The target is a carrier domain-containing protein from Thermobifida.

Target sequence: MALMNQIETLSAEILPLVAEKCEVPDEVALDTAFDSLDLDSLALVELSVQLTKKFGVEVTDDELFTAGSVARVAELLATKGAHS

Starting minibinder sequence: SLREKLKKYLADFPGLDKSLQKRFLLRLAEKFTTKEEREIFIEALHELKKDIKEGKEDDWSEEEKEEMVETIDEALEEIKEMYAKEEEEEEENN

The predicted pose of the binder on its target:
């Protein structure tokens, strides 16, 4: 599987999980900064559990904060060996 | 309530490695920074553990319930130690 397709697939699976934590889910795009969405540290902890469960690799809230967007989280997951 | 939010959070824990479950509880504990929030969180963990032992309201198997109670117990020991250390440091930095 090419890396670009993997990133696109992962991003499509991550996006709805991020959007469900936002007041305005329609504003969430692949490159939307999490801090512009008012995702607080508790929301990132929640997301980290969901992503860890879904993808079978450990993702922490600190890693999500550093990544900062859906596309960056997809890149992070790909480097950890995540698959759907 | 916090107890209901915890139950929702923990619903994703079965199937995760046990050490990972404990780490996620510790990460959640790090988000409570006031003494009041920390006391409420600790009490909520105790109450949830009691609910798991006594109730059938969860969709978890008996094995998953036993694992969750053990995880909560182990996390509580480390959480209380973490909070005590942080509160001591806060007093020294006054």
């Amino acid at each position: 599987m090419a890396l670009m397709n993997q990133i696109e697939t992962l991003s499509a699976e991550i996006l709805p999980l991020v959007a469900e934590k936002c007041e305005v889910p329609d504003e969430v795009a692949l490159d939307t900064a999490f801090d512009s969405l008012d995702l607080d540290s508790l929301a990132l902890v929640e997301l980290s559990v969901q992503l860890t469960k879904k993808f079978g690799v450990e993702v922490t809230d600190d890693e999500l904060f550093t990544a900062g967007s859906v596309a960056r989280v997809a890149e992070l997951l790909a480097t950890k060996g995540a698959h759907s | 309530s916090l107890r209901e939010k915890l139950k929702k959070y923990l619903a994703d824990f079965p199937g995760l490695d046990k050490s990972l479950q404990k780490r996620f509880l510790l990460r959640l504990a790090e988000k409570f920074t006031t003494k009041e929030e920390r006391e409420i969180f600790i009490e909520a963990l105790h109450e949830l553990k009691k609910d798991i032992k006594e109730g059938k309201e969860d969709d978890w198997s008996e094995e998953e319930k036993e694992e969750m109670v053990e995880t909560i117990d182990e996390a509580l020991e480390e959480i209380k130690e973490m909070y005590a250390k942080e509160e001591e440091e806060e007093e020294e930095n006054n």

All structures and effects on binding described here are computational judgements drawn from a predicted interface, not measurements.

The first variant, L20Y, is expected to be a much weaker binder than the starting design, which remains the reference. Leu20, in the binder's second helix, rests against target Thr52 and Glu58. Tyrosine keeps only Glu58, while binder Phe13 loses target Val49 and binder Phe24 loses target Ser48 and Thr52, suggesting that the larger ring disturbs the surrounding packing.

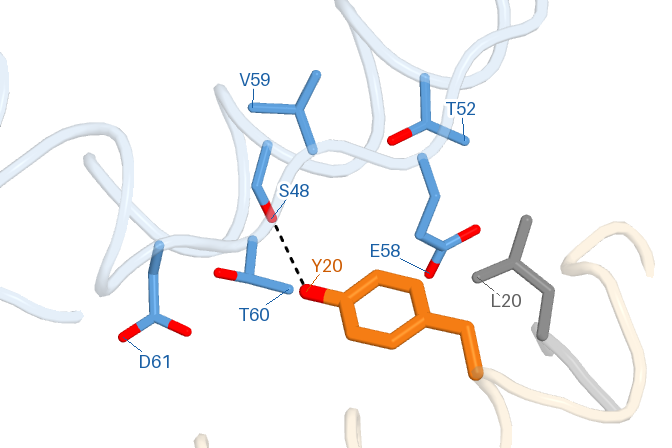
L20Y near target Ser48, Thr52 and Glu58, with the old side chain in gray, the new one in orange and target residues in blue. These views use one predicted model apiece and draw its polar contacts as dashes; the text goes by what most predictions agree on, which may be fewer bonds.

With K31A, computed binding goes down sharply. Further along the second helix, Lys31 lies against target Ser41 and Val45 and forms a salt bridge with Asp61. Alanine offers neither the long hydrocarbon stem nor the positive charge, and only grazes Ser41.

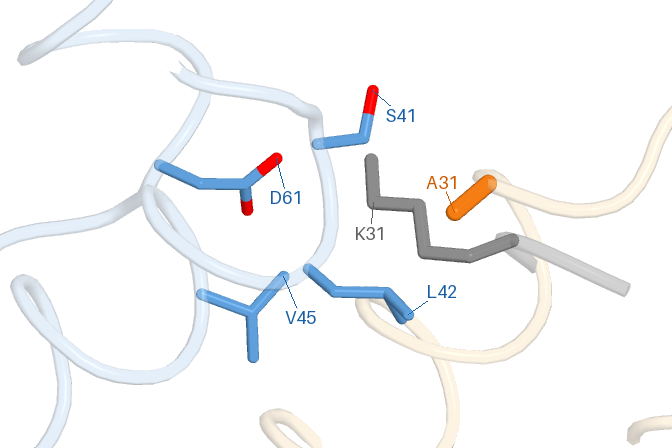
K31A beside target Ser41, Val45 and Asp61.

The predicted effect of F24V is negative. The ring of Phe24, in the middle of the binder's second helix, covers target Ser48, Val49 and Thr52, whereas the short, branched valine reaches only Val49. Binder Phe13 also loses Val49, and a new salt bridge from binder Asp12 to target Lys53 apparently fails to compensate.

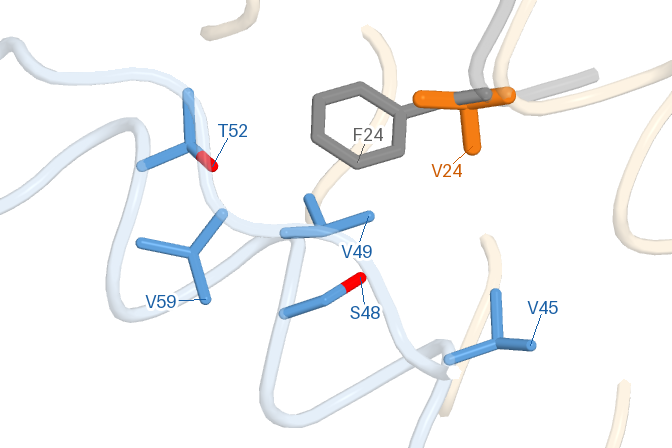
F24V facing target Ser48, Val49 and Thr52.

L16Y is expected to be a stronger binder and becomes the reference. In the loop between the binder's first two helices, Leu16 touches target Lys53, but tyrosine settles against Val49 instead. Binder Gly15 gains a backbone hydrogen bond to Lys53, and binder Leu20 picks up Val49 and Lys53. Binder Phe13 gives up Val49, and binder Phe24 leaves target Ser48 and Thr52, so the benefit may come from a reseating of the whole region around the tyrosine.

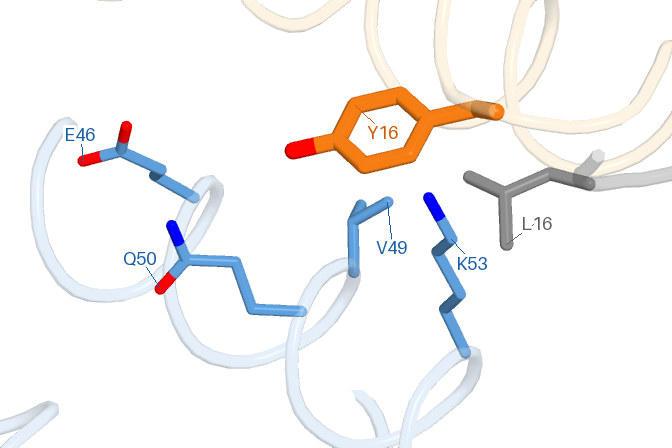
L16Y near target Val49 and Lys53, with the old binder laid onto the new pose.

Computed binding goes down when L20I is added to this reference. Binder Leu20 now contacts target Val49, Thr52 and Lys53; isoleucine loses Lys53, and binder Leu28 parts from target Leu42. Since the two side chains are equal in size and similarly hydrophobic, the position of the branch is the likely cause.

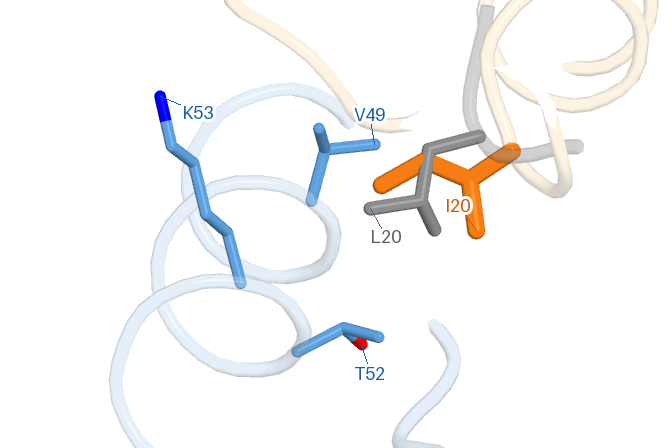
L20I alongside target Val49, Thr52 and Lys53.

L20Y, this time in the presence of Tyr16, has a strongly negative predicted effect. Tyrosine merely brushes target Val49 and Thr52, where leucine is well seated, and binder Arg27 loses its packing against target Val45. The result in both backgrounds suggests that this site accommodates a large aromatic ring poorly.

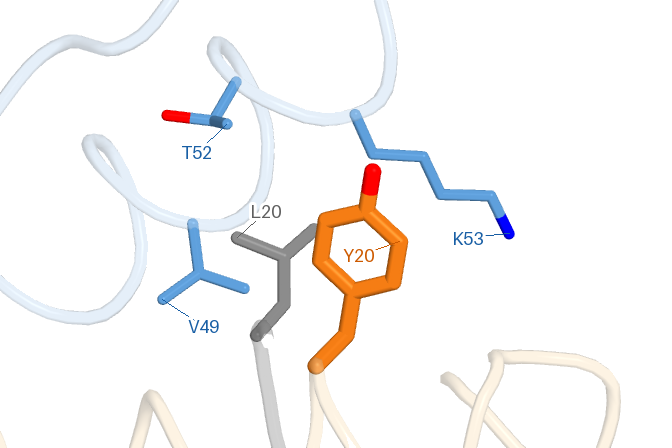
L20Y with target Val49, Thr52 and Lys53.

The R27Y variant is expected to be a far weaker binder. From the second helix, Arg27 leans on target Val45 and forms salt bridges with Asp61 and Asp62. The variant cannot be placed reliably, so its contacts are unknown, but a neutral tyrosine could not reproduce that charge pairing.

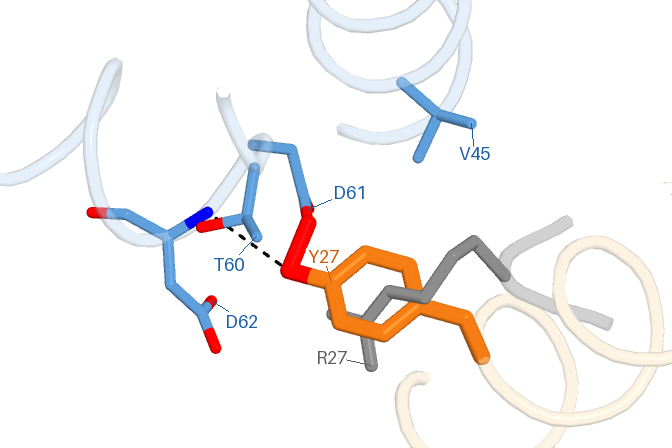
R27Y near target Val45, Asp61 and Asp62.

F24K sends computed binding steeply down. In the reference, binder Phe24 sits against target Val45, Glu46 and Val49. The modelled arrangement with lysine is too uncertain to interpret, although the cost of bringing a charge onto the nonpolar valines is a plausible explanation.

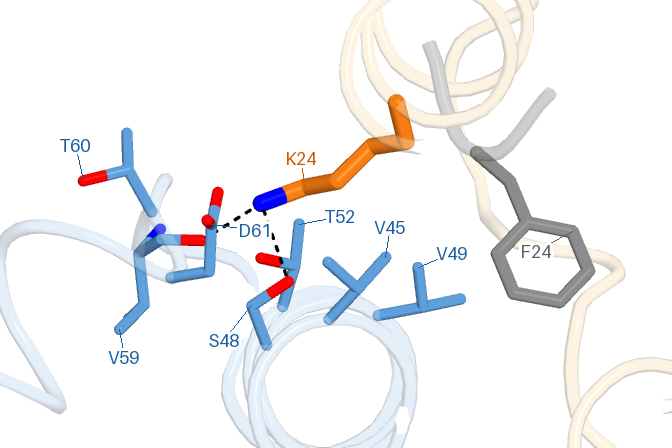
F24K near target Val45, Val49 and Thr52.

For K31I, the predicted effect is large and negative. Binder Lys31 packs against target Ser41, Leu42 and Val45 and pairs with Asp61. With isoleucine the binder shifts, bringing this position against target Val49 and Gln50, with a backbone hydrogen bond to Lys53. Binder Leu20 loses target Thr52, and binder Arg27 loses target Val45 and Asp62. Taken with K31A, this suggests that lysine's charge and reach help hold the helix in register.

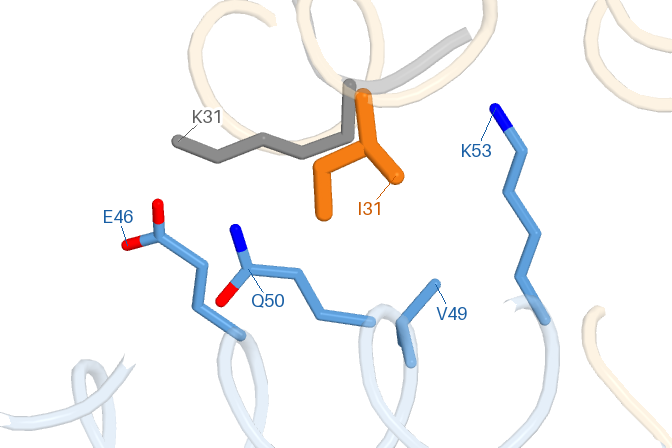
K31I near target Val49, Gln50 and Lys53, with the old binder superimposed on the new pose.

Y16Q is expected to give a much weaker binder. Tyr16 in the binder's loop rests on target Val49, and no dependable placement emerges with glutamine. A flexible polar amide is probably a poor substitute for a ring on this hydrophobic surface.

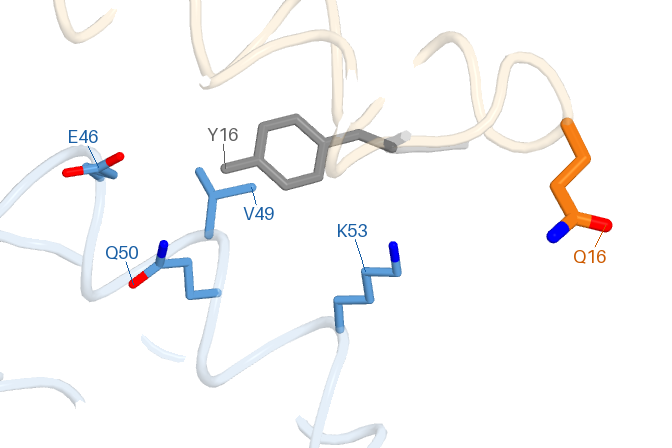
Y16Q near target Val49 and Lys53, with the variant laid onto the earlier design's pose.

With Y9R, computed binding goes up, and the replacement joins L16Y in the reference. Tyr9, in the binder's first helix, lies against target Leu42, Ala43 and Glu46. Arginine preserves this packing and adds a salt bridge to Glu46. Its long stem seems to do the work of the ring while its positive tip complements the acidic side chain.

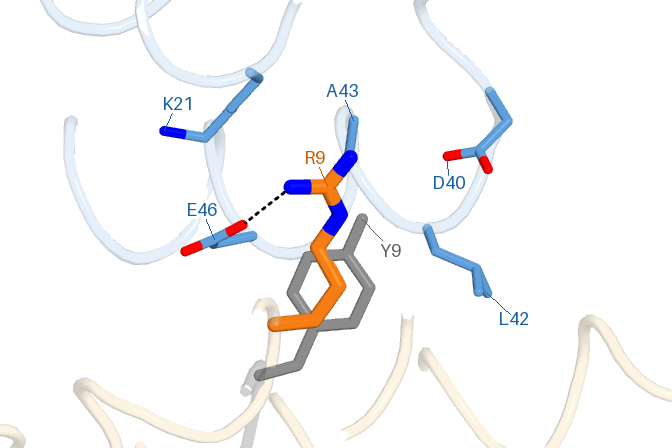
Y9R beside target Leu42, Ala43 and Glu46.

R27I has a strongly negative predicted effect. Isoleucine still touches target Val45, but the salt bridges to Asp61 and Asp62 disappear. Although binder Phe13 gains contact with target Glu46, binder Lys5, Gly15 and Tyr16 lose their links to target Asp40, Lys53 and Val49, respectively. Hydrophobic contact alone appears insufficient at position 27.

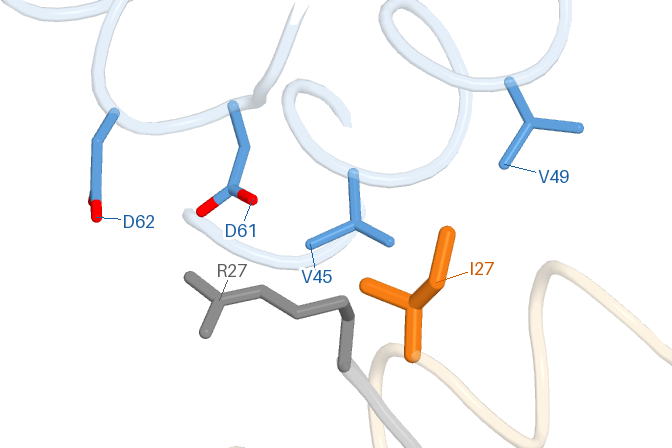
R27I facing target Val45, Asp61 and Asp62.

The R27K variant is expected to be a weaker binder. Lysine retains target Val45 and the salt bridge to Asp61, but does not engage Asp62. The penalty is smaller than with tyrosine or isoleucine, implying that positive charge does part of the job and that arginine's broad guanidinium group is better at spanning the neighbouring aspartates.

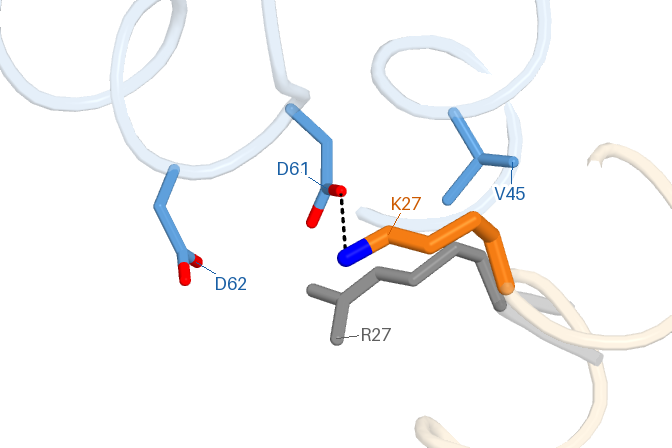
R27K with target Val45, Asp61 and Asp62.

The predicted effect of F24L is positive, and it is carried forward with Y9R and L16Y. Binder Phe24 contacts target Val45, Glu46 and Val49; leucine keeps only Val49, which binder Arg23 now also touches. The contacts do not readily explain the gain, since valine also kept Val49 yet fared poorly in the starting background. Leucine may fit better because it is longer than valine, slimmer than phenylalanine and, unlike lysine, uncharged.

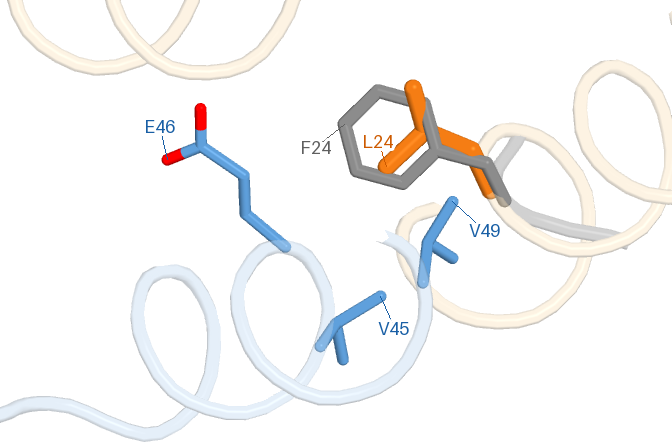
F24L alongside target Val45, Glu46 and Val49.

Computed binding falls sharply with D12T. Asp12, in the binder's first helix, sits close to the like-charged target Glu46, and threonine exchanges that apparent repulsion for a hydrogen bond. The local change looks favorable, so these contacts leave the outcome unexplained.

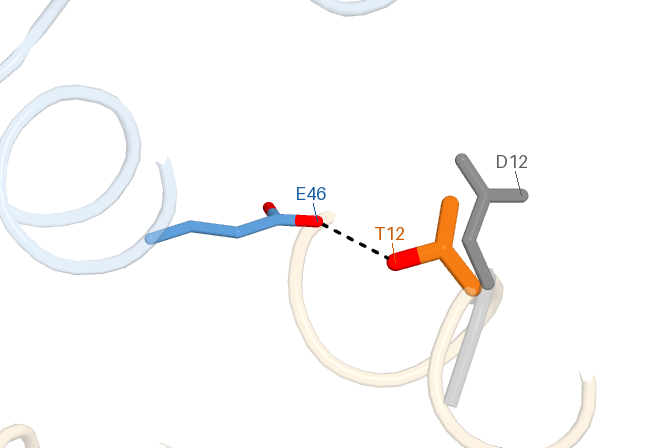
D12T beside target Glu46, with the old binder laid onto the new pose.

R23T is expected to be a far weaker binder. Arg23, in the second helix, touches target Val49 and forms a salt bridge with Glu58; threonine keeps only Val49. Elsewhere, binder Leu6 meets target Leu42, binder Lys8 pairs with target Glu23, and binder Tyr16 hydrogen-bonds to the backbone of target Glu46. These gains seem unable to offset the missing salt bridge, along with the loss of binder Arg9's packing against Glu46 and of the links from binder Lys5 and Gly15 to target Asp40 and Lys53.

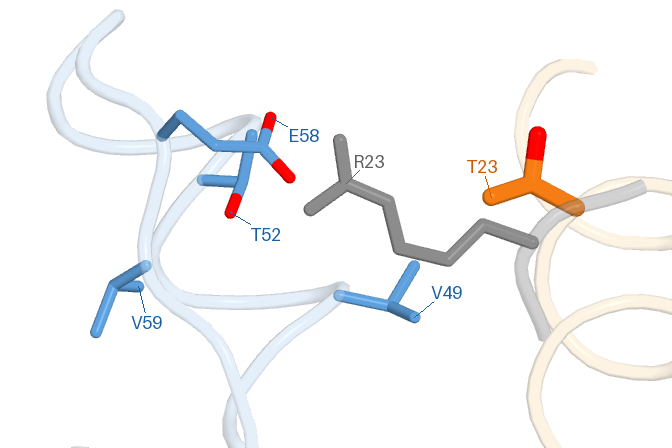
R23T near target Val49, Thr52 and Glu58.

The best design overall is Y9R/L16Y/F24L, which has a confidently modelled interface and is expected to be a much stronger binder than the starting design.

Final sequence: SLREKLKKRLADFPGYDKSLQKRLLLRLAEKFTTKEEREIFIEALHELKKDIKEGKEDDWSEEEKEEMVETIDEALEEIKEMYAKEEEEEEENN

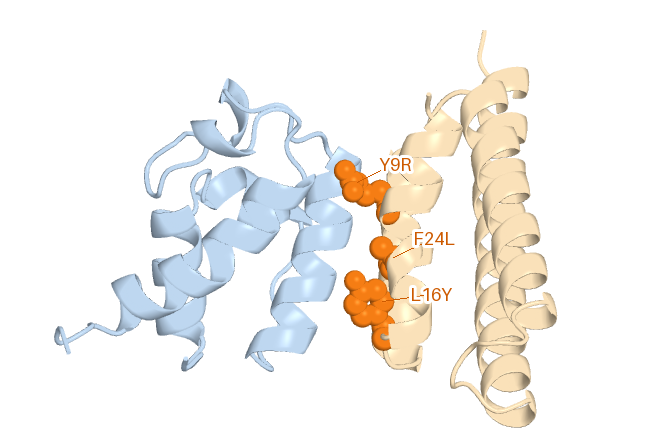
The whole final complex, with the target in pale blue, the binder in pale orange and the Y9R/L16Y/F24L side chains as orange spheres.

The predictions favor a binder that covers the target's helical surface at Leu42, Val45 and Val49 with well-fitted hydrophobic side chains. Around Val49, the preferred binder residues among those tried are tyrosine at position 16 and leucine at positions 20 and 24, with the backbone of binder Gly15 hydrogen-bonded to target Lys53. Binder Leu28 and Phe32 cover target Leu42, though neither is tested by replacement.

Around this patch, the predictions favor long, positively charged side chains facing the target's acidic residues: arginine at binder position 9 for Glu46, arginine at 23 for Glu58, arginine at 27 for Asp61 and Asp62, and lysine at 31 for Asp61. Binder Lys5, also untested, pairs similarly with target Asp40.

They disfavor neutral replacements at binder positions 23, 27 and 31, and even lysine at 27. Also to be avoided, by the same predictions, are tyrosine or isoleucine at 20, valine or lysine at 24, and glutamine at 16. At position 12 they prefer aspartate to threonine despite the nearby negative charge, so a contact that looks better in isolation need not improve computed binding.